Researcher: Which surface of the target, a DUF3253 domain-containing protein from Novosphingobium, does this nanobody cover?

Target: MKVDQRGARSEIVVDAELVNWMLVRDIDPFDHAKVRVRLAGQILKDRLGRFADRSWIITSPVRSRRHLIAAGAVVRTHGSTYRLLRRSDREDLELD

Starting nanobody: QVQLQESGGGLVQAGGSLRLSCKASGITSSILIATWYRQAPGKERELVALIFDDGIAATVDSVKGRFTISRDNVQNTVYLEMNNLKPEDTAVYYCNANFQGLPESYWGQGTQVTVSS

Structure prediction before any mutation:
Amino acid sequence: MKVDQRGARSEIVVDAELVNWMLVRDIDPFDHAKVRVRLAGQILKDRLGRFADRSWIITSPVRSRRHLIAAGAVVRTHGSTYRLLRRSDREDLELD
Amino acid sequence: QVQLQESGGGLVQAGGSLRLSCKASGITSSILIATWYRQAPGKERELVALIFDDGIAATVDSVKGRFTISRDNVQNTVYLEMNNLKPEDTAVYYCNANFQGLPESYWGQGTQVTVSS
Repeated sequence: MKVDQRGARSEIVVDAELVNWMLVRDIDPFDHAKVRVRLAGQILKDRLGRFADRSWIITSPVRSRRHLIAAGAVVRTHGSTYRLLRRSDREDLELD
Repeated sequence: QVQLQESGGGLVQAGGSLRLSCKASGITSSILIATWYRQAPGKERELVALIFDDGIAATVDSVKGRFTISRDNVQNTVYLEMNNLKPEDTAVYYCNANFQGLPESYWGQGTQVTVSS
């Protein structure tokens, strides 16, 4: 959690939205206790101008706990913060 | 049995392009999901891109707009087109694939990509 220059709690900045998103679990083959959870989905309203709307992306690993990842949530990754919209009908991925 | 063979790596100047291929052999079923990973010296393996059996493809932020993953279902081959290459893209690139009807994934041997400044 960041504190802004005025000492108040930092406002959570949403960098983009993700729609049709799913979890991507990237399991370390040498240490199965190390699971990196990412999101794949279509990006919308990218404030940084990196991607056109509806582009499919894979995020950096999520910093939020898995049970807090749901439609409507704001989820922080190592790279950006996303508002999650409708979850994909596609099954979550488990990559090894 | 099932083998994945990567090719297309090499030495290229910054700003240049390479096209990596990953050809599956020893199998008749289709690729269900394919991924490209890379591993630079002294770093953990990182996911770069993935593609589903229906052709939907996604890339990580660090390569978005520069790398494109694609597939040719007839040739059972997955590609990674890499444009505007940077020295930080230097790594061994590995493909991984799951096949319809098989429980495990398979890895290629890796292909070296070296980007000089």

Modeller: The site is mostly beta strands with some adjoining loops, and it mixes hydrophobic and charged side chains. Every structure and outcome here is predicted, not measured. Numbering runs sequentially along each chain, without an antibody scheme. Each variant is compared with the template, the best design so far. That is initially the starting nanobody, which has no reliable modelled position on the target.

Researcher: Would the nanobody lose grip with D53S in CDR2 and N98E in CDR3?

Modeller: Yes, its predicted grip loosens. The swaps remove a negative charge from one loop and add one to another. Neither design docks convincingly, so contacts cannot explain the difference.

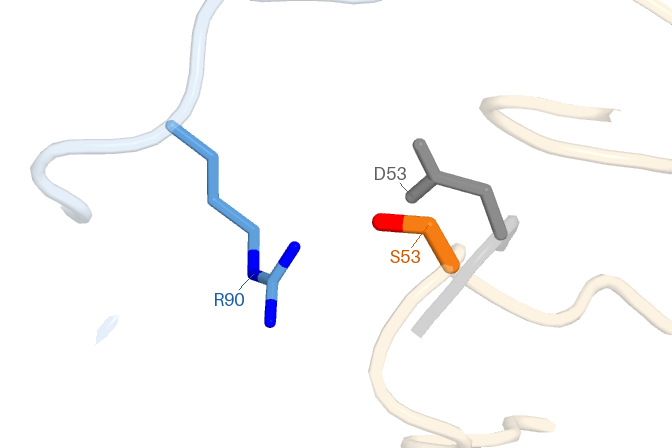
D53S near target R90, with the old side chain gray, the new one orange and target residues blue. Each close-up shows one of several predicted models, with close polar atoms joined by dashes; the text goes by what most predictions agree on, which may be fewer bonds.

Researcher: Does D53S alone hold the target more firmly than the template does?

Modeller: No, less firmly in the prediction. Trading aspartate for a small, neutral serine is unfavorable here even without N98E. The placement stays uncertain, so the reason is unclear, and we keep the starting design.

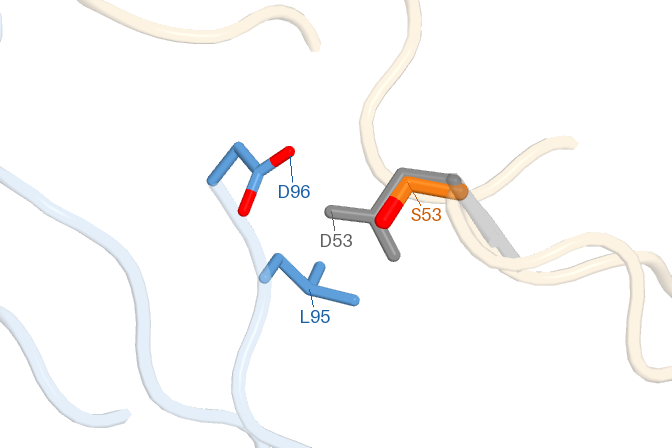
D53S near target L95 and D96, with the old binder overlaid on the new pose.

Researcher: Is a variant with L50V and A57V in CDR2, plus N96S in CDR3, going to bind worse?

Modeller: Yes, it is predicted to bind worse. Two beta-branched valines enter CDR2 and a polar side chain shrinks in CDR3. With no dependable pose before or after, I cannot blame any one swap.

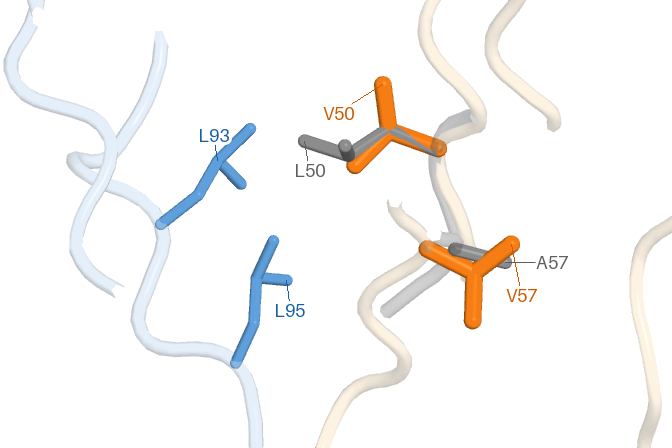
L50V and A57V near target L93 and L95, with the old binder overlaid on the new pose.

Researcher: Does A58L in CDR2 improve or worsen binding?

Modeller: It worsens predicted binding. Leucine offers more hydrophobic surface than alanine, but that only pays if there is somewhere to bury it. The nanobody still finds no settled position, so I cannot tell how it fits.

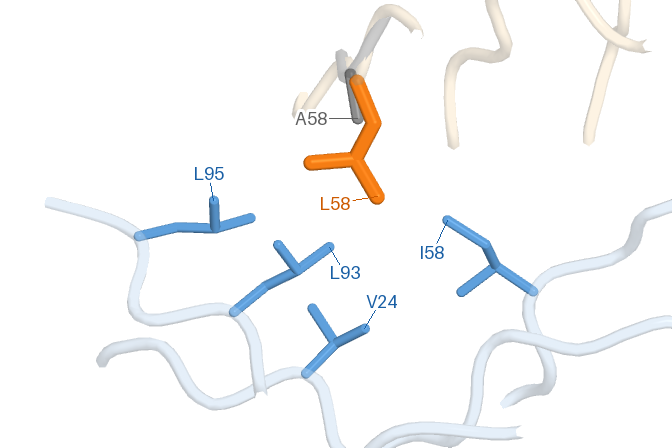
A58L near target V24, I58, L93 and L95, with the old binder overlaid on the new pose.

Researcher: How would you tag I56R in CDR2 with S105A in CDR3: better, worse or tie?

Modeller: Worse, as modelled. A hydrophobic side chain becomes long and positively charged, and a serine loses its hydroxyl. The docking is too uncertain to tie either change to a contact.

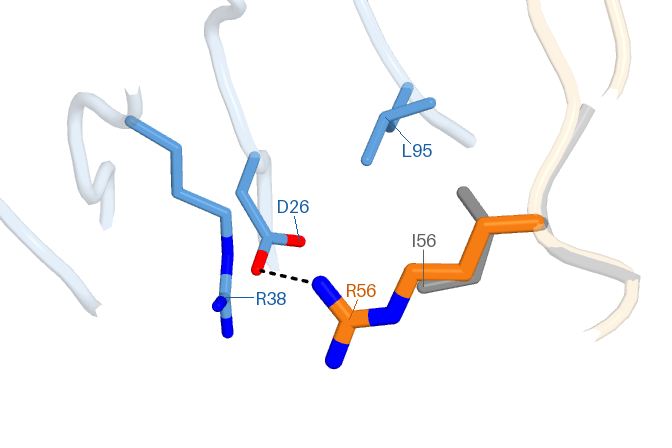
I56R near target D26, R38 and L95, with the old binder overlaid on the new pose.

Researcher: Does the nanobody lose or gain affinity with L50Y and D54G in CDR2 and S105N in CDR3?

Modeller: It loses predicted affinity. The variant adds an aromatic ring, replaces an acid with flexible glycine and exchanges a hydroxyl for an amide. Again, there is no trustworthy interface to interpret.

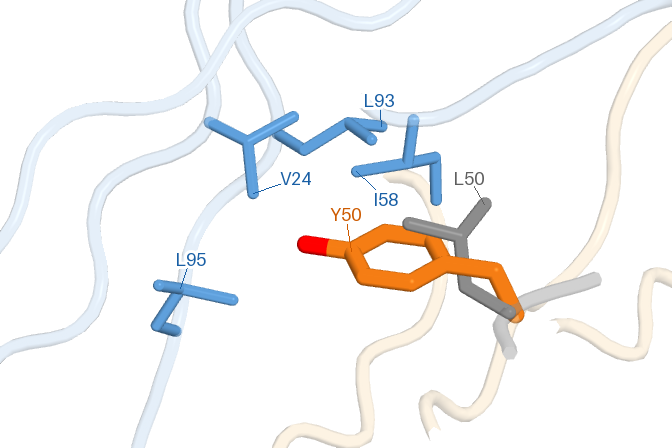
L50Y near target V24, I58, L93 and L95.

Researcher: Would I56L and A57Y, neighbors in CDR2, loosen the grip?

Modeller: Yes, the computed grip loosens. One swap moves a branch point and the other adds considerable bulk, but the pose remains unresolved and offers no explanation. The starting nanobody is still the template.

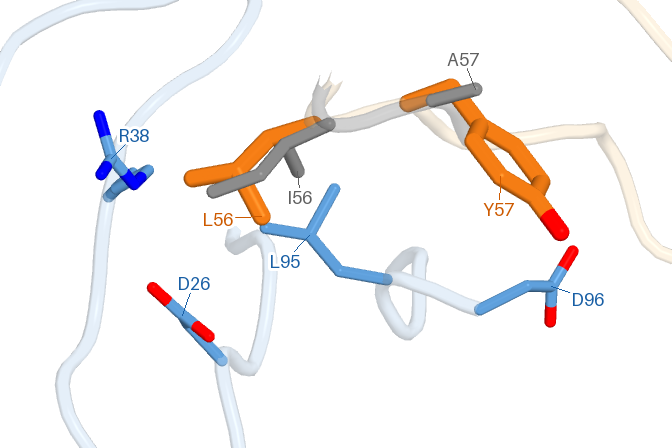
I56L and A57Y near target D26, R38, L95 and D96, with the old binder overlaid on the new pose.

Researcher: Do I33L in CDR1 and F52W in CDR2 leave the target bound more firmly?

Modeller: Yes, more firmly in the model, and a credible pose emerges. Binder L33 rests against target L93, while binder W52 touches target M22, R90 and L93. Both meet the same exposed leucine, which suggests that covering this hydrophobic patch helps anchor the nanobody. I cannot divide the credit between them. Both go into the new template.

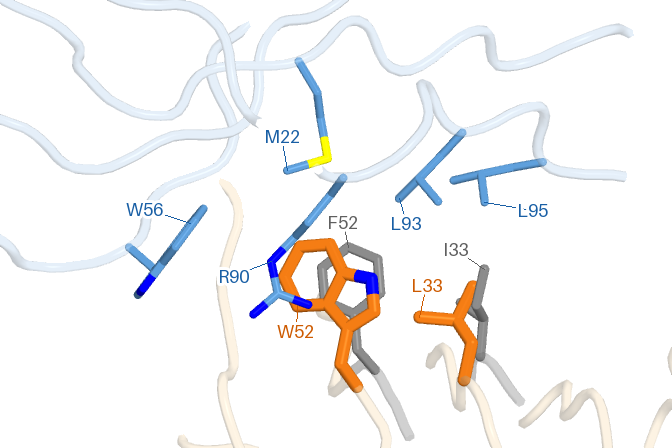
F52W and I33L with target M22, W56, R90, L93 and L95.

Researcher: Is the variant with L50I and A57P, both in CDR2, going to bind worse?

Modeller: Yes, far worse in the prediction, and the defined pose disappears. In the template, binder L50 lies against target I58 and binder A57 just grazes target W56. Isoleucine branches closer to the backbone than leucine, while proline restricts the backbone and removes a hydrogen bond donor. Either might distort this stretch, so neither is kept.

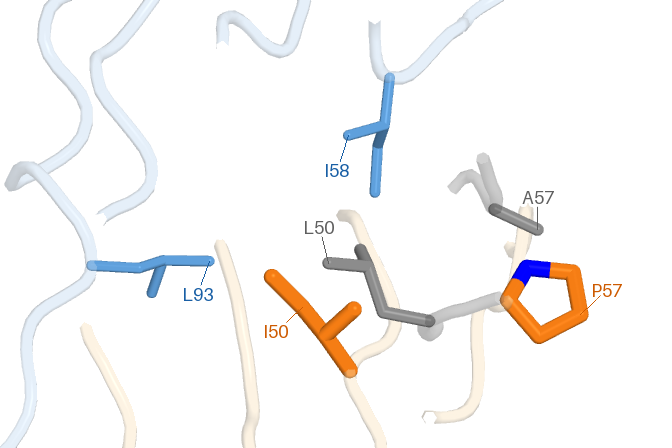
L50I and A57P with target I58 and L93.

Researcher: Does T59H in CDR2 improve or worsen binding?

Modeller: It improves predicted binding and joins the template. Threonine and histidine both make a backbone-to-backbone hydrogen bond with target I58, so the local contact does not explain the gain. Elsewhere, binder R45 gains a hydrogen bond to the backbone of target I27 and binder L50 reaches target L93, while binder K64 leaves target R50. The benefit may come from a small shift in how the nanobody sits.

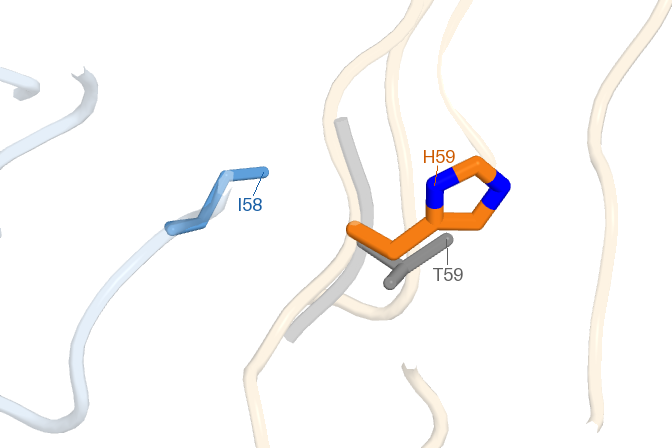
T59H beside target I58.

Researcher: Better, worse or tie for I56V in CDR2 with N98R in CDR3?

Modeller: Better, by the prediction. Binder V56 keeps isoleucine's contacts with target W56 and R90. Binder N98 has no steady partner, whereas R98 forms a salt bridge with target D96 and a hydrogen bond to the backbone of target E94. Arginine's reach and charge are a plausible source of the gain, though the swaps are not separated.

There are apparent costs. Binder R45 loses its bonds to target D26 and I27, binder L47 leaves target R38, and binder E44 approaches the like-charged target D28. Both swaps carry forward.

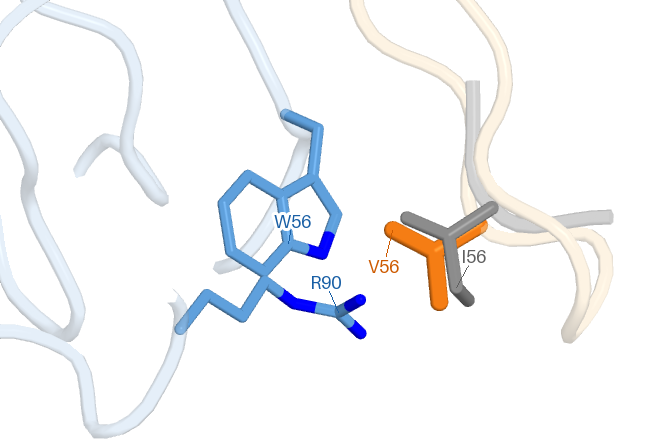
I56V with target W56 and R90.

Researcher: Does affinity fall or rise with D54E in CDR2 and R98S and S105G in CDR3?

Modeller: Predicted affinity falls sharply, and the pose becomes unreliable. All three template residues make polar contacts: D54 pairs with target R90, R98 holds target E94 and D96, and S105 hydrogen bonds to target D96. Serine lacks arginine's length and charge, glycine has no hydroxyl, and glutamate moves the acid outward. Disturbing these links together probably explains the loss.

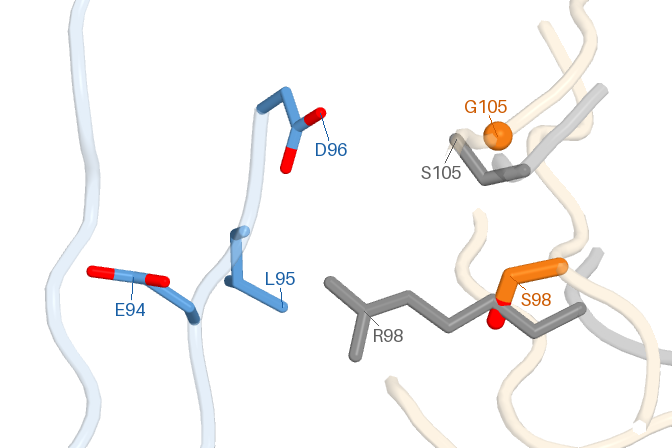
R98S and S105G near target E94, L95 and D96.

Researcher: Would H59T in CDR2 with R98E in CDR3 cost the nanobody grip?

Modeller: Yes, its modelled grip loosens greatly. Binder T59 keeps the backbone bond to target I58. E98, however, loses both of arginine's bonds and only brushes target E94. An acid probably suits that acidic stretch poorly, but the variant also undoes the favorable T59H, so the blame may be shared. Other contacts shuffle, including a new salt bridge from binder D61 to target R50, without rescuing it. The template keeps H59 and R98.

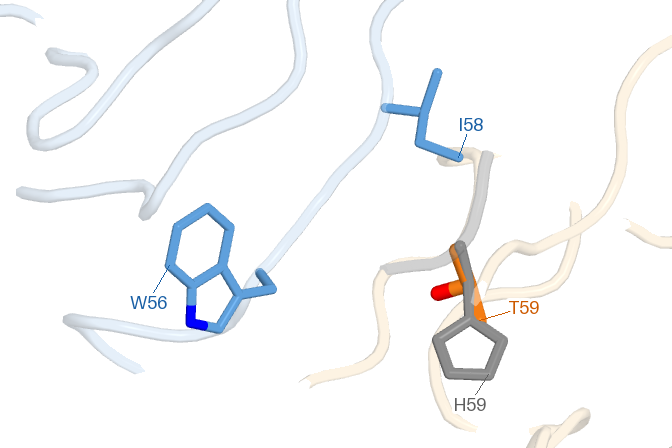
H59T near target W56 and I58.

Researcher: Do L32K in CDR1 and E104D in CDR3 hold the target more firmly?

Modeller: No, about as firmly in the prediction. Neither position has a lasting target contact before or after, which may be why the swaps are tolerated. Binder L47, W52 and A58 pick up contacts with target R38, W56 and I57, respectively, without a clear benefit. The template stays.

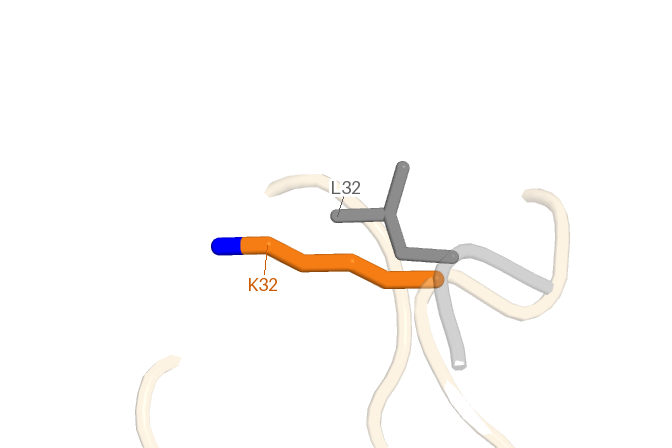
L32K, with no target residue close enough to be drawn.

Researcher: Is the variant with T35W in CDR1, plus W52I and D53S in CDR2, going to bind worse?

Modeller: No, it is predicted to bind better, and it becomes the template. Binder T35 has no steady contact, but W35 reaches target L95, as does binder L33 now. The smaller I52 keeps target M22 and L93 while giving up R90. Fuller cover of the two target leucines may drive the gain. Binder position 53 makes no stable contact either way, and D53S alone is unfavorable in the starting design, so its role is uncertain.

In the framework, Y37 gains a hydrogen bond to target D26, R45 regains the backbone of target I27, and E44 moves away from target D28. Binder V56 loses target R90, and binder D61 loses a backbone bond to target I58.

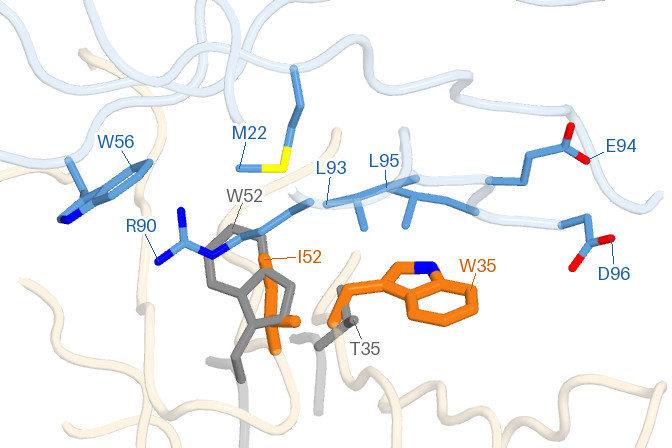
W52I and T35W with target M22, W56, R90 and L93 through D96.

Researcher: Do V56T and H59W in CDR2, with S105R in CDR3, improve or worsen binding?

Modeller: They worsen predicted binding considerably. Binder T56 still touches target W56, and binder W59 keeps the backbone bond to target I58 while adding one to target W56. Binder S105 hydrogen bonds to both the side chain and backbone of target D96, whereas R105 instead bonds to the backbone of target R25 and touches target I27.

Binder E44 also loses its salt bridge with target K34, and binder L47 and L50 lose target L95 and L93, respectively. The larger side chains may unseat the nanobody, though no swap is isolated.

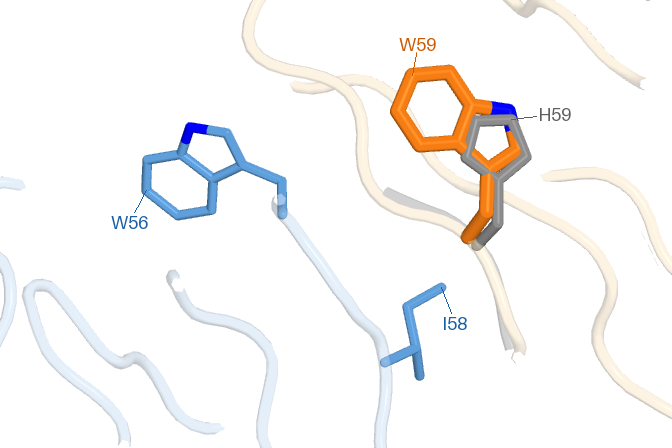
H59W with target W56 and I58.

Researcher: Which design is best overall?

Modeller: The template carrying I33L, T35W, F52I, D53S, I56V, T59H and N98R relative to the start. It is predicted to bind far better than the starting nanobody, with a confidently modelled interface.

Final nanobody: QVQLQESGGGLVQAGGSLRLSCKASGITSSILLAWWYRQAPGKERELVALIISDGVAAHVDSVKGRFTISRDNVQNTVYLEMNNLKPEDTAVYYCNARFQGLPESYWGQGTQVTVSS

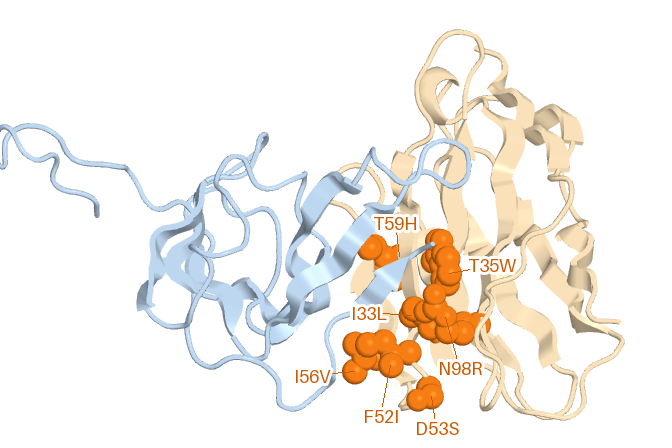
The final complex, with the target pale blue, the binder pale orange and side chains that differ from the start as orange spheres.

Researcher: What does this target want from a binder?

Modeller: The predictions favor a hydrophobic center. Binder L33, W35, L47, L50 and I52 together cover target M22, V24, I58, L93 and L95. Beside them, binder V56 and A58 lie against target W56, and binder 59 pairs its backbone with target I58, with histidine preferred to threonine.

Around that center, they favor complementary polar groups: a long, positive R98 and a small, hydroxyl-bearing S105 for target D96, and an acidic D54 for target R90. The framework contributes too, with Y37 and R45 meeting target D26, and E44 meeting target K34 and R36.

They disfavor variants that remove the charge at binder 98 or reverse it, replace S105, or combine L50I with proline at 57. Those warnings come from grouped swaps, so they are tentative for any single residue. New contacts appear to be of little value when they come at the expense of the hydrophobic center and its polar rim.